# Reshaping a minibinder against ribosomal RNA methyltransferase H

The starting design was a 64-residue minibinder with three helices. Its first and third helices, along with the loop leading into the third, lay against ribosomal RNA large subunit methyltransferase H from Bacteroidota. Every structure and effect described here comes from computational prediction, not measurement.

Target: MKITLLNMGKISDSYLKEGIEKYFGRLKHYTQIEIHDLELPAKWQKLPPLELKKKEADLQLKWIEKADCVVLLDESGRQFGSLEFSTFIQQKQLQSIRHLMFVSGGSWGFDTTIYEKAHLKISLSKMTFPHHLVRLIFLEQLYRAFTLLRNEPYHNA

Starting binder: MRTYEQLSDDQKLAIRVAKSLARKHIPANADEVARRATEKFQSQGESPLPILELAEVFAEVKAE

In silico complex, binder last:
């Protein structure tokens, strides 16, 4: 099964980038994984929220069409604990899903067309935190899910 | 209670991320976020989800 994390915008924080690379490197040993950061041209980044989300959706839809299962990382989604998330990953493997895609939105969330195309939504926490941190939290949760499925201790060396 | 040097690499990374994000988003409270995250990790063993734990510290301080 291939897993894709599709994001909106690039990370500029050096420690956040370091963390993403570290967990991504670990995940390559468990699954075929890709991370894609989409960008809008700078001239469009100042658009009003509704118009910005529509432009973001045009880019996101091209990627979403390629996946067999599309999961939004969204505050309104169902909240999973580590064991539930590991079970979810295992179920997608058992269902013979070839391409599982997780999507994080831009600063204003998702356009309605993205909600309509997604198969489900999950929340990584009920707490509010800086938007780009969601990417690192997701990779940590996915890594934990694979260690649970392999009955391995979480290793952070 | 563990010393800072006894923290895992992932816990140390989580503290650096917490400091960096706090300076950007809640600069008046950046030292408090870093202090609480450090104390939390020093008082407990290894954590399977140190990034999520730091995000919770950040959210708690921001809400105060």
């Amino acid at each position: 099964m291939k897993i894709t994390l599709l994001n909106m915008g690039k990370i500029s924080d050096s420690y956040l980038k370091e963390g993403i690379e570290k967990y991504f490197g670990r995940l390559k040993h468990y699954t075929q994984i890709e991370i894609h950061d989409l960008e809008l041209p700078a001239k469009w980044q100042k658009l009003p929220p509704l118009e910005l989300k529509k432009k973001e959706a045009d880019l996101q839809l091209k990627w979403i069409e390629k996946a067999d299962c599309v999961v939004l990382l969204d505050e309104s989604g169902r909240q999973f604990g580590s064991l539930e998330f590991s079970t979810f990953i295992q179920q997608k493997q058992l269902q013979s899903i070839r391409h599982l895609m997780f999507v994080s939105g831009g600063s204003w969330g998702f356009d309605t067309t993205i909600y309509e195309k997604a198969h489900l939504k999950i929340s990584l926490s009920k707490m509010t935190f800086p938007h780009h941190l969601v990417r690192l939290i997701f990779l940590e949760q996915l890594y934990r899910a694979f260690t649970l499925l392999r009955n391995e201790p979480y290793h952070n060396a | 209670m563990r010393t800072y040097e006894q923290l895992s690499d992932d816990q140390k990374l989580a503290i650096r991320v917490a400091k960096s994000l706090a300076r950007k988003h809640i600069p008046a409270n950046a030292d408090e976020v870093a202090r609480r995250a450090t104390e939390k990790f020093q008082s407990q063993g290894e954590s399977p989800l140190p990034i999520l734990e730091l995000a919770e510290v950040f959210a708690e301080v921001k809400a105060e």

On the first helix, binder D10 formed salt bridges with target K22 and R26, while binder R16, V17 and S20 gathered around target Y15. In the loop, binder L49 rested against target E140, Q141 and R144. The third helix began with backbone hydrogen bonds from I51 and L52 to target E140, then ran across a hydrophobic patch that included target M127, F129 and P130.

Each variant was compared with the reference, meaning the best design so far, beginning with this one.

## 1. P50N

Taken on its own, P50N appeared neutral for predicted binding and was not kept. The proline opening the third helix had leaned on target Y154, whereas asparagine hydrogen-bonded to target Q141. Other contacts came and went, so gains and losses may have balanced.

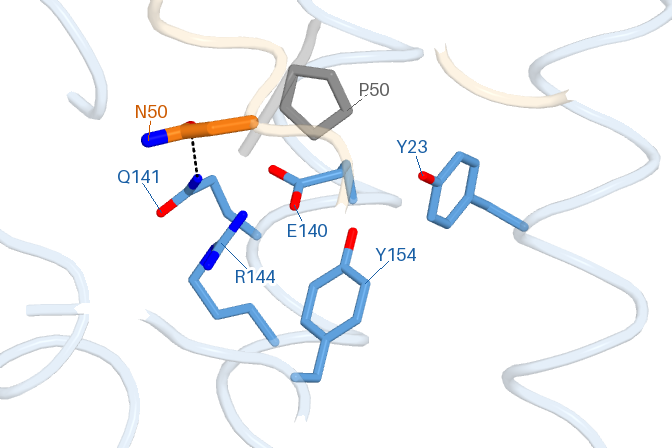
P50N near target E140, Q141 and Y154, with the old side chain gray, the new one orange and target residues blue. Here and below, any dashes link polar atoms that lie close in one sampled model; the description keeps to bonds found in a majority of the models.

## 2. R16S and P50L

The predicted consequence of R16S with P50L was a large loss in complex formation. Serine gave up the arginine's packing against target Y15 and its salt bridge to E18, while leucine only grazed the target. Binder S20 also lost its hydrogen bond to target D13. A loosened first helix is a plausible cause, although neither replacement was tested alone.

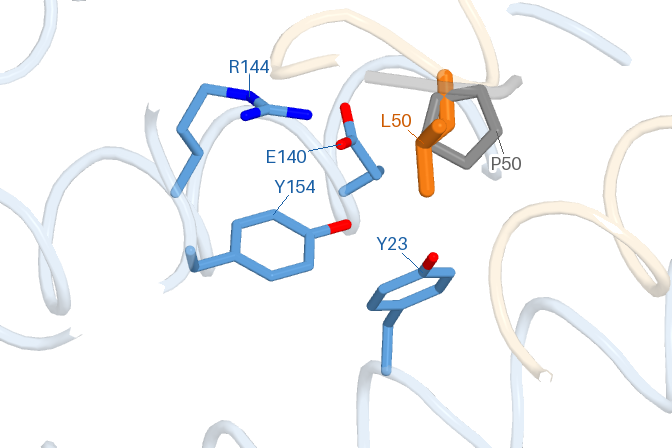
P50L beside target Y23, E140, R144 and Y154.

## 3. D10Y and V17W

For D10Y with V17W, the prediction was sharply reduced binding. The binder could not be placed reliably, leaving no new contacts to read. Tyrosine removed the charge that had paired with target K22 and R26, and tryptophan added bulk where valine had met target Y15. Either could have been responsible.

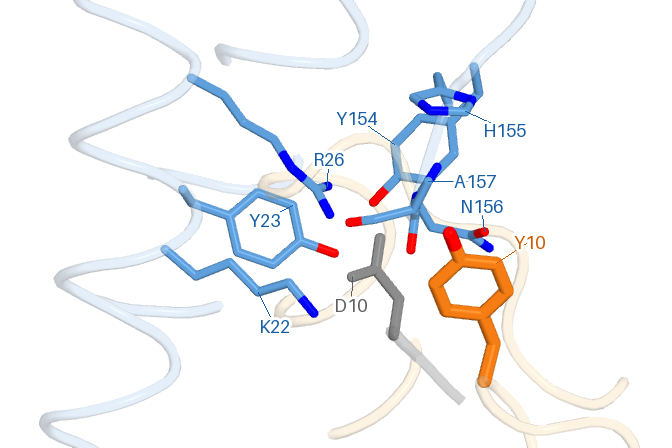
D10Y, overlaid on the reference pose, among target K22, Y23, R26 and Y154.

## 4. L49T and A55W

The computed verdict on L49T with A55W was destabilizing for binding. In the loop, threonine held on to target E140 but lost Q141 and R144. Tryptophan spread over the hydrophobic patch and hydrogen-bonded to the backbone of target T128, yet binder H25, F58 and A59 lost contacts there. The large ring may have displaced its neighbors, or the cost may have come from the loop.

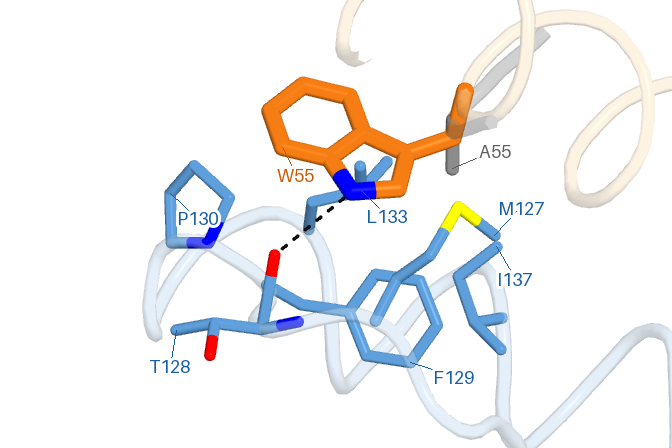
A55W with target M127, T128, F129, P130 and L133.

## 5. I51V

By itself, I51V was predicted to strongly disfavor binding. Valine, one carbon smaller, still touched target L136, I137 and E140, but the backbone hydrogen bonds from binder positions 51 and 52 to E140 disappeared. A carboxylate suits the exposed backbone amides at the start of a helix, so losing that pairing may have mattered more than losing the carbon.

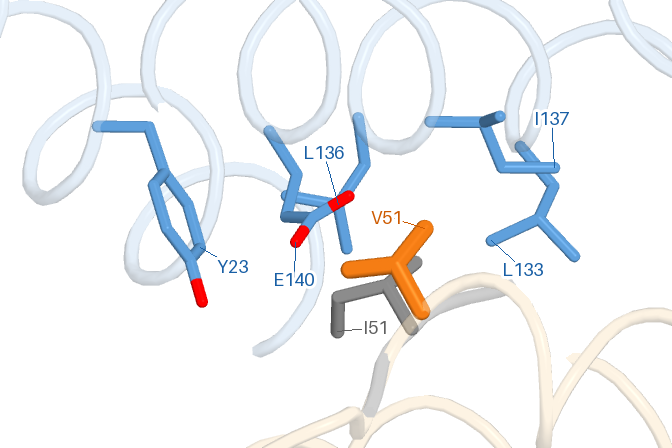
I51V beside target Y23, L136, I137 and E140.

## 6. D9W and L49Y

Together, D9W and L49Y brought a large loss in modelled complex formation. Binder D9 had only skimmed target K22 and A157, while L49 had been well seated in the interface. No dependable arrangement emerged for the variant, so the contacts cannot show which aromatic residue caused trouble.

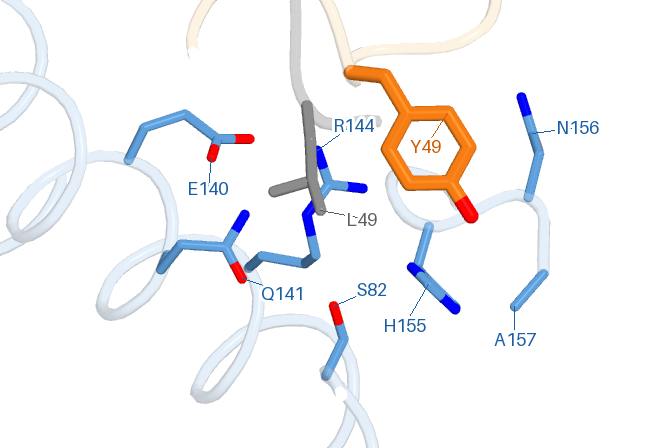
L49Y near target S82, E140, Q141 and R144.

## 7. D10L and E46D

The call on D10L with E46D was much weaker predicted binding, again without a trustworthy placement. Binder E46, in the loop, had made no lasting target contact. Leucine at position 10, however, could reproduce neither the aspartate's salt bridges nor its hydrogen bonds to target Y23 and Y154. That makes D10L the likelier cause, though it was not isolated.

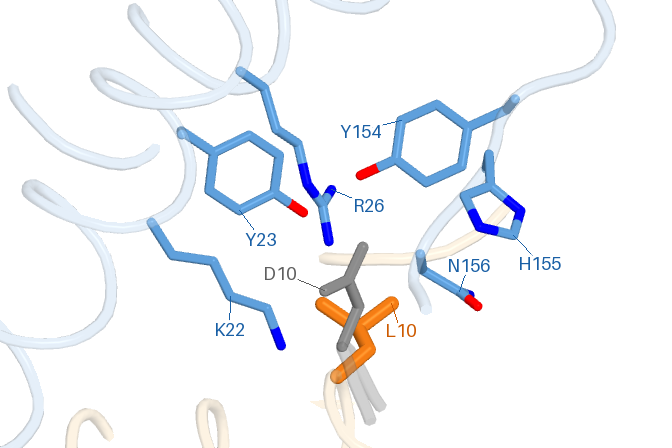
D10L, overlaid on the reference pose, with target K22, Y23, R26 and Y154.

## 8. L49I

L49I was computed to be strongly destabilizing for binding. Isoleucine retained contact with target R144 but lost the leucine's packing against E140 and Q141. The two side chains are the same size, which suggests that branching next to the backbone fitted this loop position poorly. The earlier threonine branches in the same way.

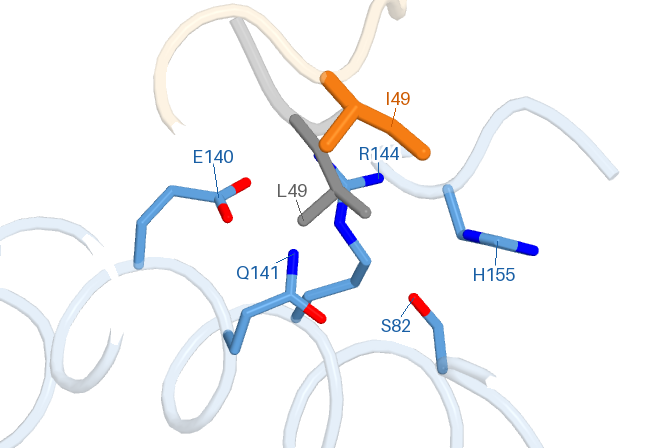
L49I beside target E140, Q141 and R144.

## 9. Q11E

Taken alone, Q11E appeared to favor binding in the prediction, and this variant became the reference. Neither side chain at this first-helix position made sustained contact with the target, and binder E56 lost its contact with target M127. The contacts do not explain the gain, although extra negative charge might complement target K22 and R26 from a distance.

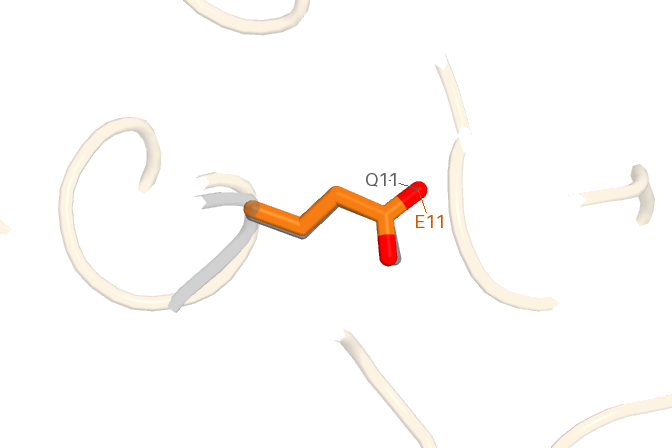
Q11E, with no target residue close enough to be drawn.

## 10. L21T

For L21T, the predicted result was a large loss in complex formation, and the reference kept its leucine. That first-helix side chain had nestled against target L133, whereas threonine only brushed L133 and P130. The smaller, more polar residue probably gave up useful hydrophobic packing in this version of the binder.

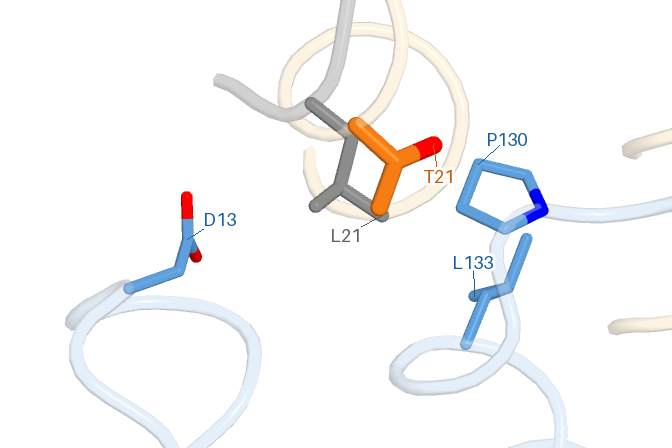
L21T near target D13, P130 and L133.

## 11. L54A

L54A was predicted to enhance binding, and it joined Q11E in the reference. The third-helix leucine had scarcely reached target L133, and alanine made no consistent contact. Nearby, binder I51 gained target Y23 and binder L52 gained target F129 and I137, although binder V17 lost target L16. Removing bulk may have let the helix settle more snugly.

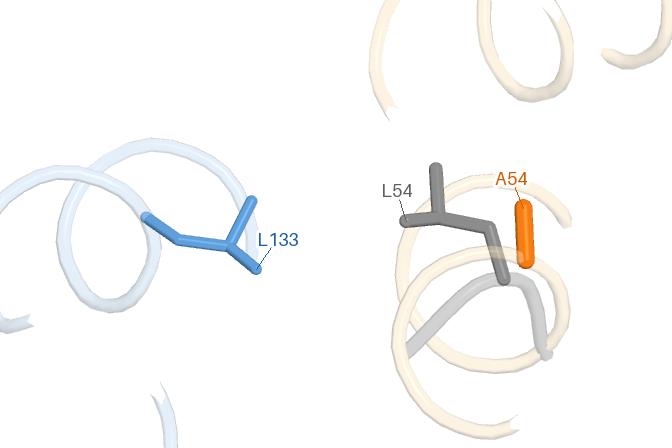
L54A beside target L133.

## 12. L21T and N29R

The computed verdict on L21T with N29R was stabilizing for binding, and both were carried into the reference. Threonine again only skirted target P130 and L133, and position 29, on the second helix, had no regular target contact before or after. Elsewhere, binder V17 regained target L16 and binder A55 picked up target I137.

L21T had been costly earlier, but now both L54A and N29R were present. Either could have changed its effect, so the gain cannot be assigned to one replacement.

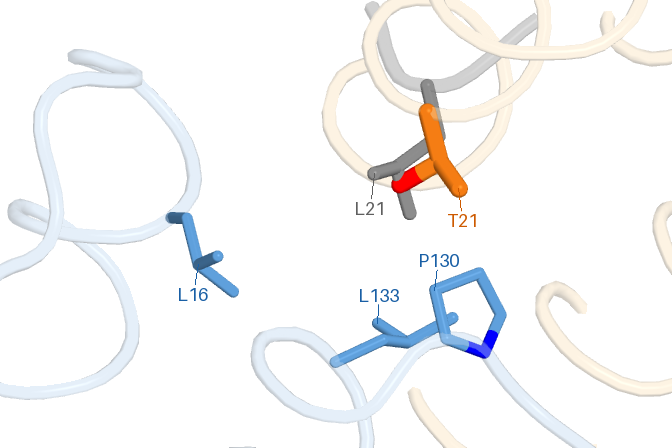
L21T with target L16, P130 and L133.

## 13. L49Y

On its own, L49Y appeared neutral for predicted binding and was not adopted. Tyrosine preserved the leucine's packing against target E140, Q141 and R144 and added a hydrogen bond to target S82, with no evident benefit. This tolerance casts suspicion on D9W in variant 6, though the reference had changed since then.

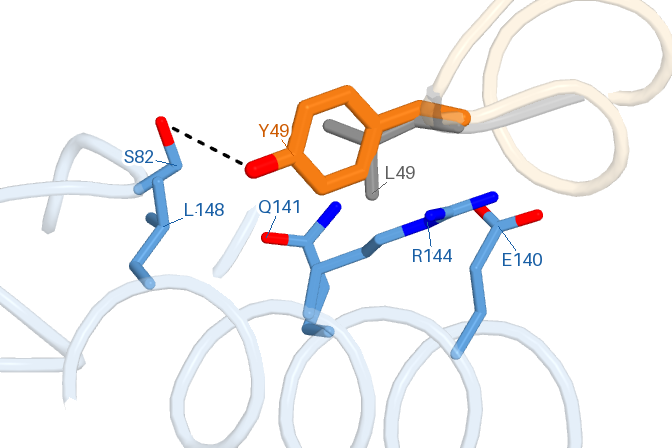
L49Y among target S82, E140, Q141 and R144.

## 14. E56P

E56P led to a large predicted loss in complex formation. Proline still touched target M127, as glutamate had, but binder V17, I51 and A55 lost contact with target L16, Y23 and L133, respectively. Proline lacks the amide hydrogen needed within a helix, so it probably distorted the third helix and shifted the fit.

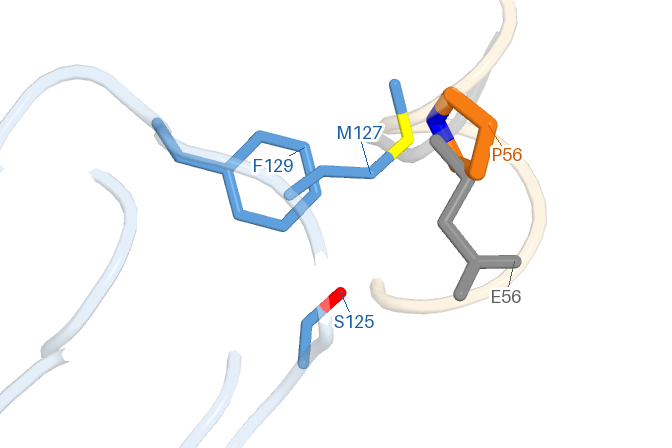
E56P near target S125, M127 and F129.

## 15. I51V

On the updated reference, I51V was predicted to do essentially nothing to binding, and isoleucine stayed. Valine maintained the packing against target Y23, L136, I137 and E140, and this time the backbone hydrogen bonds to E140 survived. That fits the idea that the penalty in variant 5 came from losing those bonds.

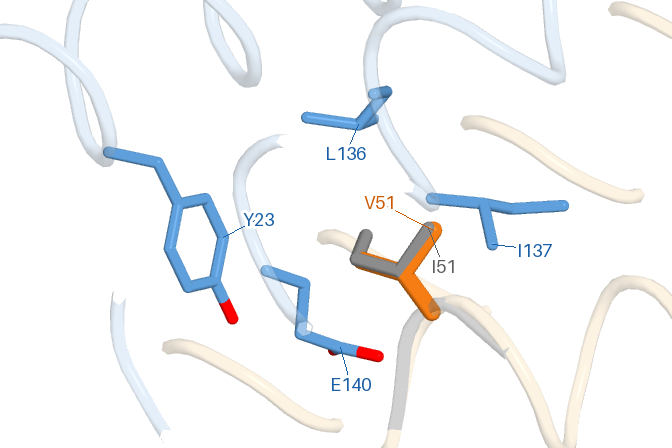
I51V among target Y23, L136, I137 and E140.

## 16. H25Y

The computed verdict on H25Y was neutral for binding, leaving the reference unchanged. At the end of the first helix, histidine and tyrosine both rested on target P130. Either flat ring seemed able to cover the proline.

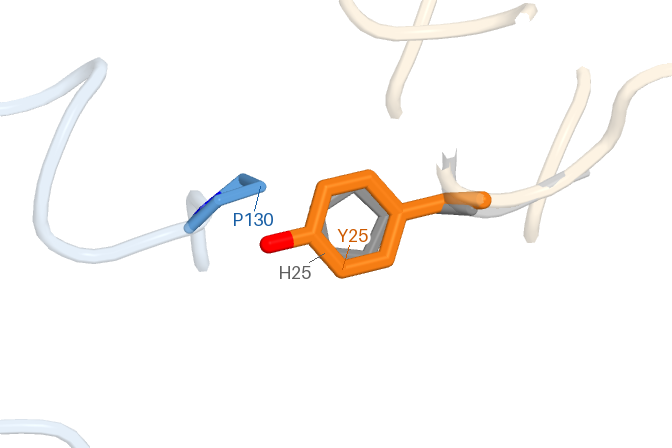
H25Y beside target P130.

## What the target wants from a binder

The best design carried Q11E, L21T, N29R and L54A. Its predicted binding was far better than that of the start, and its modelled interface was well defined.

Final binder: MRTYEQLSDDEKLAIRVAKSTARKHIPARADEVARRATEKFQSQGESPLPILEAAEVFAEVKAE

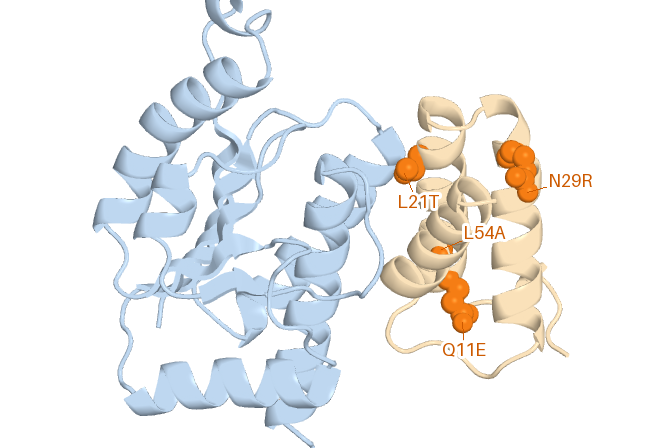
The final complex, with the target pale blue, the binder pale orange and side chains that differ from the start as orange spheres.

None of the retained replacements made firm target contact, so unchanged positions carried the interface. On the first helix, the predictions favor aspartate at 10, facing target K22 and R26, although it was only ever replaced alongside another residue. Binder R16 and V17 against target Y15, and a ring at 25 against target P130, continue that face.

In the loop, the predictions favor leucine or, in the later background, tyrosine at 49, spanning target E140, Q141 and R144. On the third helix they favor an aliphatic side chain at 51, most dependably isoleucine, with the backbone at 51 and 52 bonded to target E140. Alanine is preferred to leucine at 54, and small residues at 55 and 59 appear to suit the patch around target F129.

The predictions argue against proline at 56 and branching next to the backbone at 49, and more tentatively against losing the charge at 10 or 16 or adding bulk at 55. Replacements at 21 and 51 fared differently as the rest of the binder changed, so they are best judged in the sequence that will carry them.